# Changing an antibody Fv against an Alcanivorax profundi Sel1 repeat family protein

Target sequence: MAGAADYKKHFIVANKVAKAEGEPWIDEYRTNTKDFERGKDPSAAIAEFNYLAFDGSVASSIRLCAIYAYGVESEVNPIAGLFWCGKAYEAGYKAAESIRRELFLKHWPEYEG

Starting Fv: VH: QVQLQESGPGLVAPSQSLSITCTVSGFSLTKSSVNWVRQPPGKGLEWLGMIYVAGFIAYNSALKSRLSISKDNSKSQVFLKMNSLHTDDTARYYCARLKRFRMDYWGQGTTLTVSS VL: DIVLTQSPASLSASVGETVTITCRASGNAKKRLAWYQQKQGKSPQLLVYYANYLADGVPSRFSGSGSGTQYSLKINSLQPEDFGSYYCQHQGLLPSTFGGGTKLEIK

Computed backbone of the complex, before any changes:
Amino acid sequence: MAGAADYKKHFIVANKVAKAEGEPWIDEYRTNTKDFERGKDPSAAIAEFNYLAFDGSVASSIRLCAIYAYGVESEVNPIAGLFWCGKAYEAGYKAAESIRRELFLKHWPEYEG
Amino acid sequence: QVQLQESGPGLVAPSQSLSITCTVSGFSLTKSSVNWVRQPPGKGLEWLGMIYVAGFIAYNSALKSRLSISKDNSKSQVFLKMNSLHTDDTARYYCARLKRFRMDYWGQGTTLTVSS
Amino acid sequence: DIVLTQSPASLSASVGETVTITCRASGNAKKRLAWYQQKQGKSPQLLVYYANYLADGVPSRFSGSGSGTQYSLKINSLQPEDFGSYYCQHQGLLPSTFGGGTKLEIK
């Protein structure tokens, strides 16, 4: 599987987008990132990313796209991954299209052309 | 110009249902969340629920069994339904935009009276 | 659910005084706390969001502070237009809640 190392480039983009989104979302985003990377309960940090993404944070949707598609500190969740990668793509993160397509084909291989 | 406007029935009998529409302009429901808040006469503000940008919904836990919130992004409308009305549901009902922790734009509110 | 205890419930003050209204949360509110002013017969108006950010157009005599479970709104040099009701609000993931309100009256 080539996916585990690849997710970090998406987190780098998410960080740049979060900086551009600015305050006050950036304060929550940085706290969530710290808790995700250093906390004993990453599922709580993922819930907080969902909160910001529900409110429209593109940075948080990029994080969730990668988290659910690659299973970072979480099981792979194809349905949530397709959803958040779709939201990230709609918001301008075009790399999410390839993540979404790979995730779809991996879990529904009968559509492989 | 960001605007929200509530429209509802005004007067409803007990045990019936409430349906209020929040029509928004100057922003997209795909980029901002909408909250519902009510205020009984002479009393404080009570949060009822919200619908997030992504379409997920949160409700006041004490009222959850009676509430339903939905939206139509293409019509720029958010809907509040409340079943099994009591006279205690008499209040002014507001919708308000939430974006980036700012609940900065409110409608003028619409008054609901629940009376026989 | 986070419960907000707002105090005092009512407050009398004179023009020119400085007042502080407090909002205590039953759990960590994570600075997701807003303050509103409501004049009689009007919709609420946002004053402060995310604990200490001043909303657009709000005079600098208003300031918010706090973290964790303790939050406050300070109004320096009260003006005649500052009298009315004030509410804090926690903007949580699932439920949001309002404090009980503070009525600020002219002495």

The site on this Sel1 repeat protein is largely helical. It combines acidic residues (E21, E23, D27, E28, E48, D55) with ring-bearing ones (P24, W25, Y51, F54, F83). The structures and effects described here are a model's predictions, plausible but unverified by experiment.

Binder residues are marked HC (heavy chain) or LC (light chain), and unmarked residues belong to the target. Numbering is sequential along each chain. Each design changes the parent, meaning the best design so far.

## LC L94Y

Does LC L94Y strengthen or weaken the complex?

Prediction: It does neither, so the parent stays. Neither leucine nor tyrosine makes lasting contact with the target from this CDR-L3 position, which probably explains the tolerance.

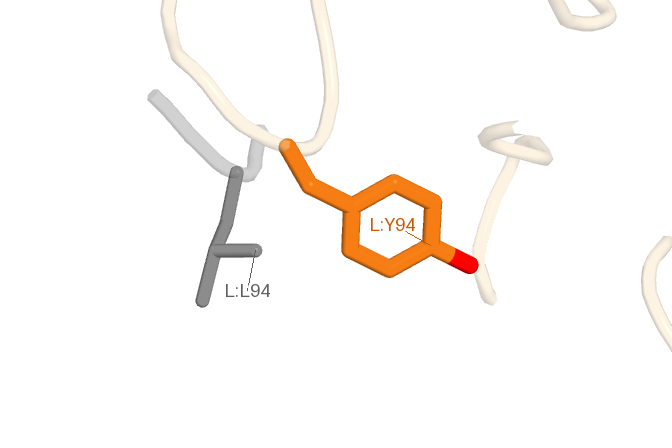
LC L94Y, old side chain gray and new orange, with no target residue (blue in the close-ups) near enough to draw. The close-ups each come from a single predicted structure, whose polar contacts are dashed; the text counts only contacts that most of the models share.

## HC Y52H

Does HC Y52H reduce binding to the target?

Prediction: Yes, sharply, and the change is dropped. In CDR-H2, the tyrosine lies against target Y51 and F54. With histidine, the model cannot place the Fv reliably. A smaller, more polar ring probably covers this aromatic patch poorly.

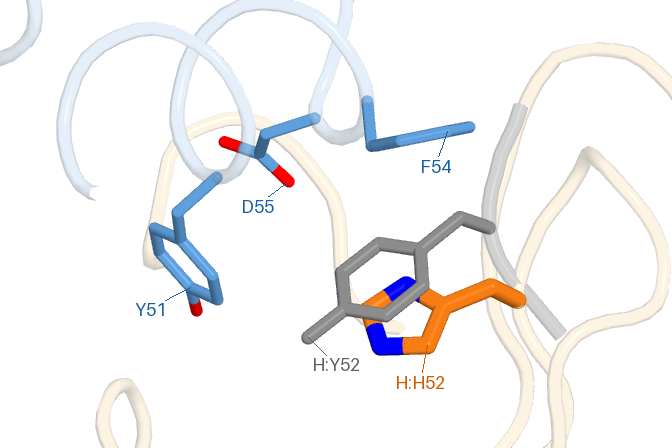
HC Y52H with target Y51, F54 and D55.

## LC Q91E

Is binding stronger or weaker with LC Q91E?

Prediction: Weaker, so the parent stays. This CDR-L3 glutamine hydrogen-bonds to target Y51 through its backbone. Glutamate has nearly the same shape, yet leaves the binding geometry uncertain. Negative charge may be unwelcome near such an acidic site.

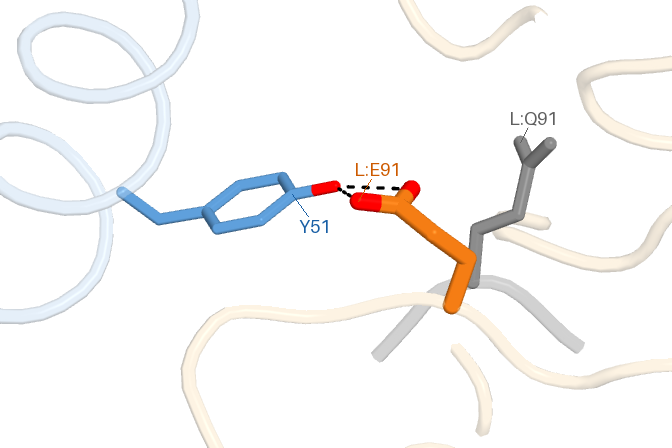
LC Q91E with target Y51.

## HC S33F

In what direction, if any, does HC S33F move binding?

Prediction: Far downward, and the change is discarded. The CDR-H1 serine only grazes target F54 and D55, and phenylalanine yields no dependable complex. The gap may be too narrow for a ring.

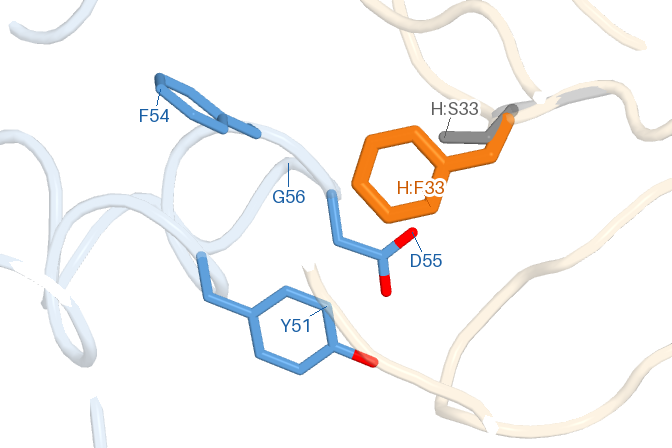
HC S33F laid onto the parent's pose, with target Y51, F54, D55 and G56.

## HC R100I

Is the HC R100I design a stronger or weaker binder than the parent?

Prediction: Much weaker, so it is set aside. In CDR-H3, the arginine rests on target W25 and hydrogen-bonds to the backbone of E21 and E23, while its own backbone bonds to D55. Isoleucine leaves the pose unresolved, plausibly because it lacks both the reach and the charged tip.

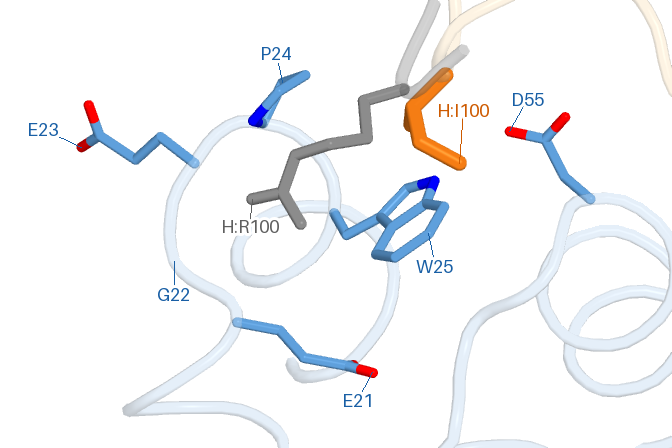
HC R100I laid onto the parent's pose, with target E21 through W25 and D55.

## HC R100H

Which binds more tightly, the HC R100H design or the parent?

Prediction: The parent, by a wide margin, and it stays. Histidine also gives no reliable pose. It can donate hydrogen bonds, but is short and mostly neutral, which suggests that polarity alone cannot replace a long, positive side chain.

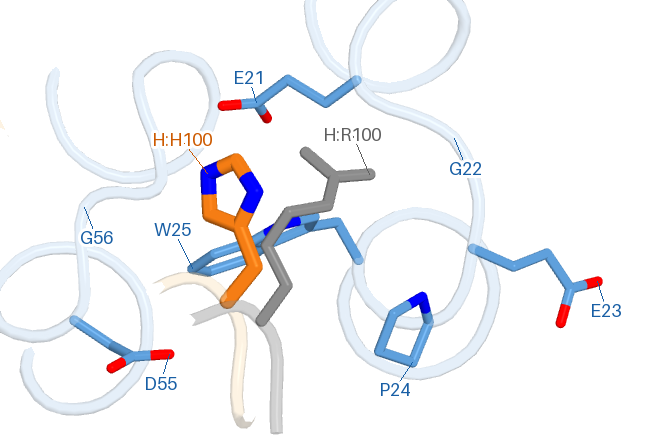
HC R100H with target E21 through W25, D55 and G56.

## LC K30R

Is the complex strengthened or weakened by LC K30R?

Prediction: Strengthened, and this design becomes the parent. In CDR-L1, lysine forms a salt bridge with target E48. Arginine keeps it, packs against that residue, adds bridges to E28 and D35, and hydrogen-bonds to N32. Its broad guanidinium group seems suited to engaging several neighbors at once.

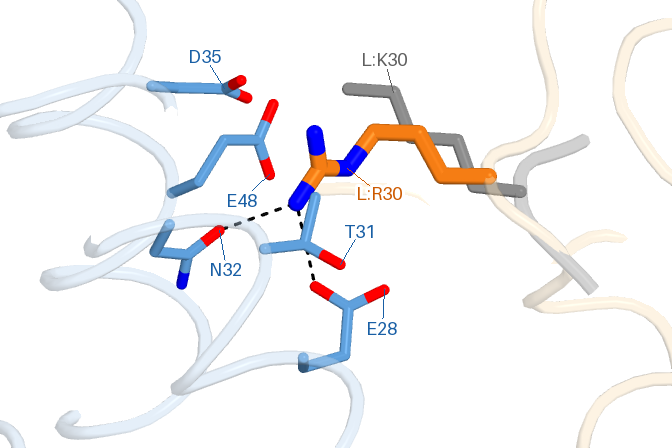
LC K30R with target E28, T31, N32, D35 and E48.

## LC Q91V

Does LC Q91V reduce binding?

Prediction: Yes, it does, so glutamine stays. Valine loses the backbone hydrogen bond and only brushes target Y51. HC Y52 also comes off Y51, and LC R30 loses its bridge to D35. A short, branched side chain may shift how the loop sits.

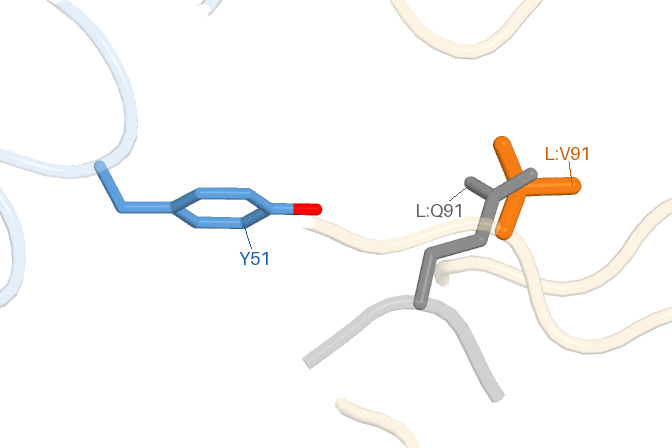
LC Q91V with target Y51.

## LC Q91R

Which word fits binding after LC Q91R, stronger or weaker?

Prediction: Weaker, by a lot, and the change is dropped. In place of glutamine's bond to target Y51, arginine leaves no trustworthy pose. Both charges have now fared poorly here, suggesting a need for a neutral side chain of the right shape.

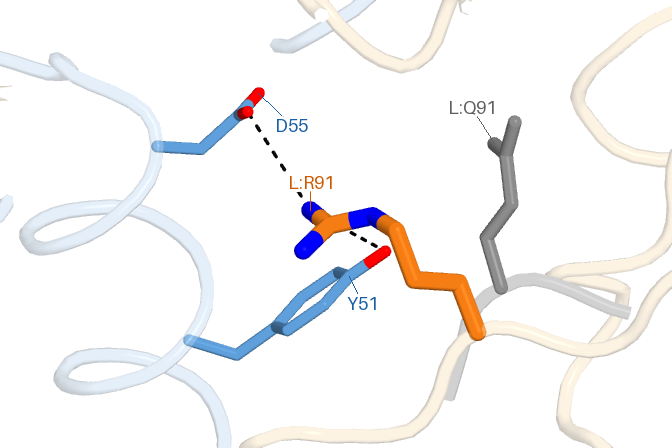
LC Q91R with target Y51 and D55.

## HC A54V

Which way, if at all, does HC A54V shift binding?

Prediction: It stays about level, and alanine is retained. In CDR-H2, alanine touches target F54 and F83, whereas valine touches only F54. HC Y52 also loses contact with Y51. The extra bulk seems tolerated but adds no packing.

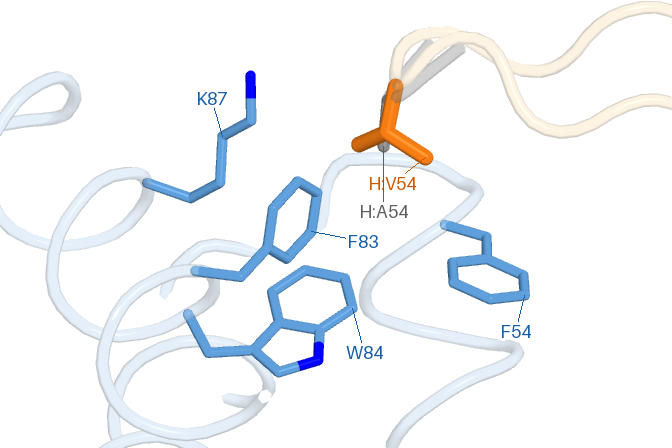
HC A54V with target F54, F83, W84 and K87.

## HC L98N

Does HC L98N make a stronger or weaker binder than the parent?

Prediction: Stronger, and it is carried forward. The CDR-H3 leucine scarcely meets target D55, while asparagine hydrogen-bonds to it. HC S33 gains a bond to D55 too, HC Y52 packs against it, and HC V53 gains packing on G56.

Giving the carboxylate polar partners apparently outweighs the losses: HC A54 leaves F83, the HC R100 backbone releases D55, and LC R30 releases D35.

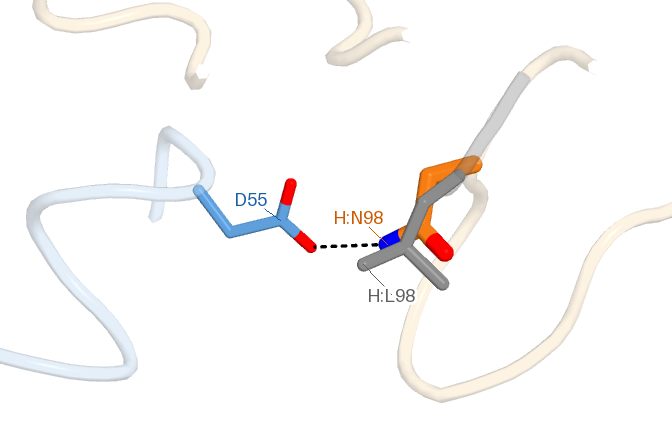
HC L98N with target D55.

## LC L93W

Of the LC L93W design and the parent, which holds the target more tightly?

Prediction: The parent, by far, so leucine stays. In CDR-L3 it now nestles against target A47, E48 and Y51. Tryptophan makes no lasting contact and is probably too bulky. LC R32 and LC Q91 gain contacts with Y51, but HC F56 loses F83.

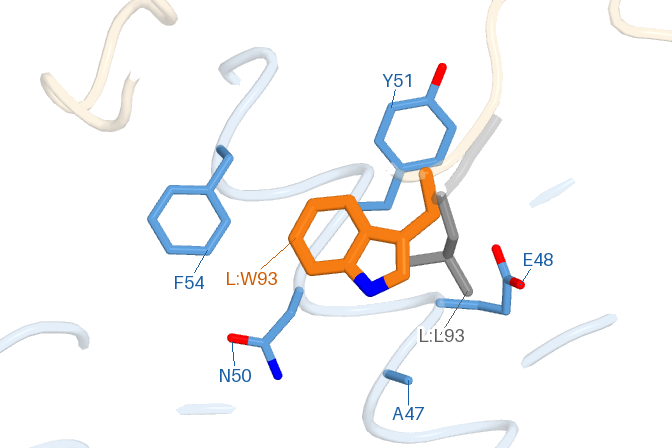
LC L93W with target A47, E48, N50, Y51 and F54.

## HC R100K

Does HC R100K strengthen or weaken the complex?

Prediction: It strengthens it, giving a new parent. Lysine does what arginine does in the preceding design, hydrogen-bonding to the backbone of target E21 and lying along P24 and W25. Unlike isoleucine and histidine, it preserves length and charge. The contacts do not explain its advantage over arginine.

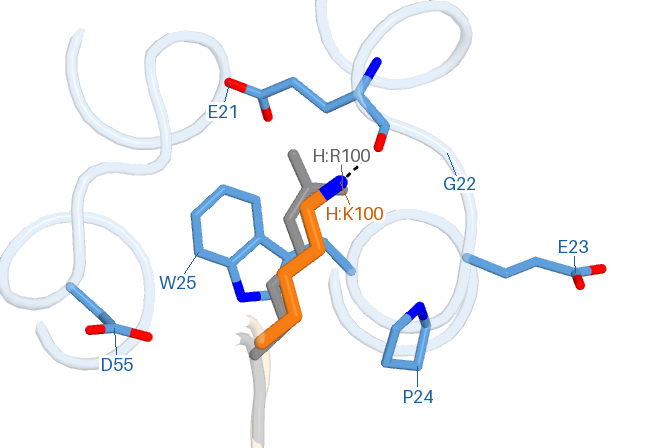
HC R100K with target E21 through W25 and D55.

## HC V53H

Is binding reduced by HC V53H?

Prediction: Yes, greatly, and valine stays. This CDR-H2 residue shares a backbone-to-backbone hydrogen bond with target F54 and packs against D55 and G56. Histidine merely skims that stretch. HC S33 loses its bond to D55 and HC Y52 comes off Y51 and D55, although LC R32 and LC Q91 gain contacts with Y51. The ring may prevent the backbones from approaching closely.

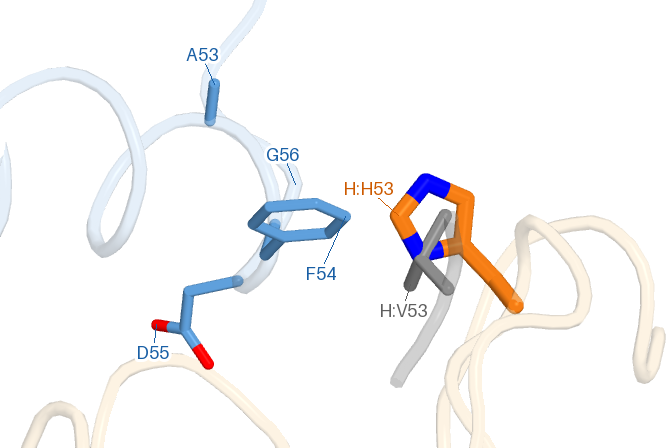
HC V53H with target A53, F54, D55 and G56.

## LC Y49M

Stronger or weaker: which describes binding with LC Y49M?

Prediction: Far weaker, so the change is discarded. This framework tyrosine has only glancing contact with target P24 in the parent, yet methionine leaves the pose uncertain. Direct contacts do not account for this; the ring may support neighboring loops.

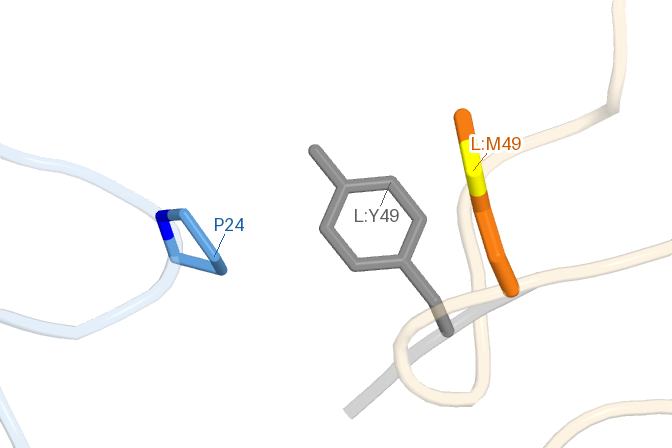
LC Y49M with target P24.

## LC Q91Y

In what direction, if any, does LC Q91Y move binding?

Prediction: Steeply downward, and glutamine stays. It hydrogen-bonds to target Y51 in the parent, while tyrosine gives no convincing pose. Together with the other replacements, this suggests the position needs both glutamine's size and its neutral polarity.

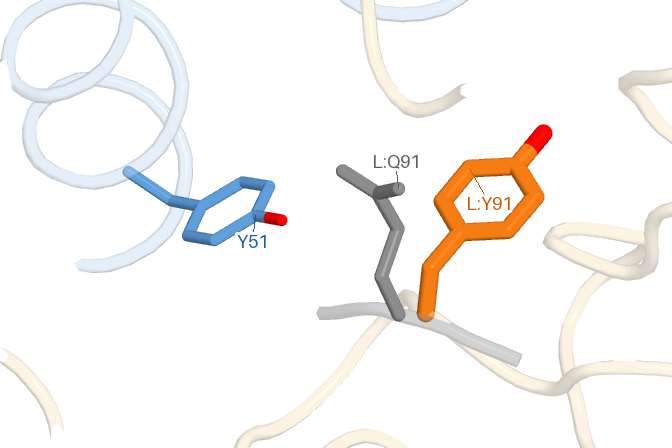
LC Q91Y laid onto the parent's pose, with target Y51.

## LC Y50F

Is the LC Y50F design a stronger or weaker binder than the parent?

Prediction: Weaker, so it is not kept. The CDR-L2 tyrosine packs against target P24, D27 and E28 and hydrogen-bonds to E28. Phenylalanine keeps the packing on P24 and E28 but loses the bond and the D27 contact. The hydroxyl appears to matter on this acidic face.

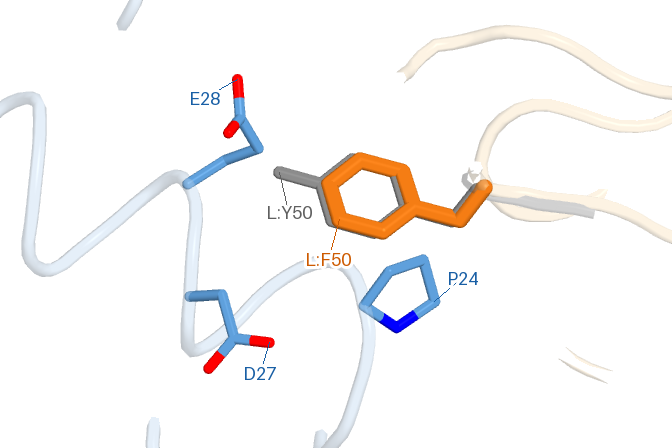
LC Y50F with target P24, D27 and E28.

## HC N98L

Which binds more tightly, the HC N98L design or the parent?

Prediction: The parent, by a large margin, so asparagine stays. Restoring leucine removes the hydrogen bonds from HC N98 and HC S33 to target D55, along with the packing of HC Y52 on D55 and HC V53 on G56. LC R32 and LC Q91 gain contacts with Y51, apparently too little to compensate. The reversal supports a need for polar partners around D55.

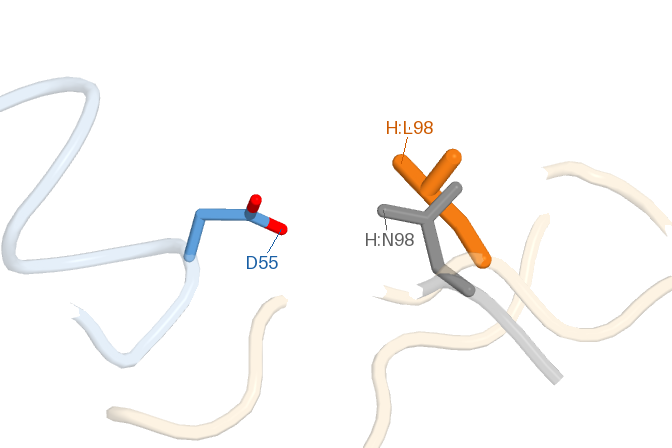
HC N98L with target D55.

## What the target wants

The best design carries HC L98N/R100K and LC K30R. It is predicted to bind far better than the starting Fv, with a confidently modelled interface.

Final Fv: VH: QVQLQESGPGLVAPSQSLSITCTVSGFSLTKSSVNWVRQPPGKGLEWLGMIYVAGFIAYNSALKSRLSISKDNSKSQVFLKMNSLHTDDTARYYCARNKKFRMDYWGQGTTLTVSS VL: DIVLTQSPASLSASVGETVTITCRASGNARKRLAWYQQKQGKSPQLLVYYANYLADGVPSRFSGSGSGTQYSLKINSLQPEDFGSYYCQHQGLLPSTFGGGTKLEIK

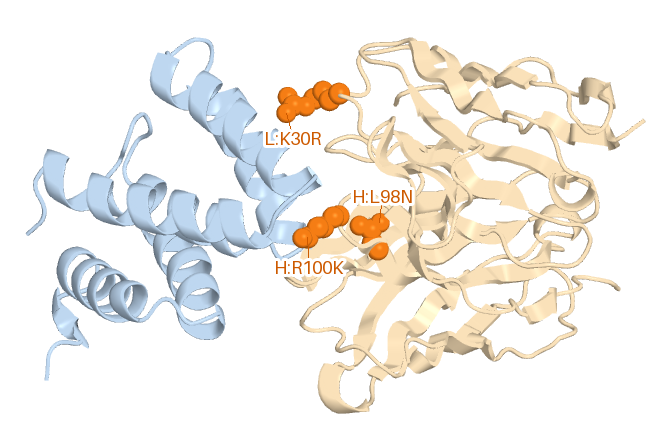
The final complex, target pale blue and binder pale orange, with side chains that differ from the start as orange spheres.

The predictions favor meeting the target's acids with well-placed charges and hydrogen-bond donors. LC R30 and LC R32 pair with E28 and E48, the tyrosines LC Y50 and LC Y53 bond to E28 and D27 respectively, and the small polar HC S33 and HC N98 serve D55. HC position 100 favors a long, positive side chain, preferably lysine, reaching the E21 backbone.

The target's rings are covered by aromatics: HC Y52 on Y51 and F54, HC F56 on F54, F83 and W84, and HC F101 across P24, W25 and Y51. HC F56, HC F101, LC R32 and LC Y53 are never changed, so their value is inferred from contacts alone. Compact side chains at HC V53 and HC A54 accompany backbone bonds to F54, while LC L93 and LC Q91 meet Y51.

The predictions argue against rings at HC positions 33 and 53, tryptophan at LC position 93, leucine facing D55, and replacing LC Q91 or the tyrosines HC Y52, LC Y49 and LC Y50. Extra bulk at HC position 54 or LC position 94 brings no expected gain.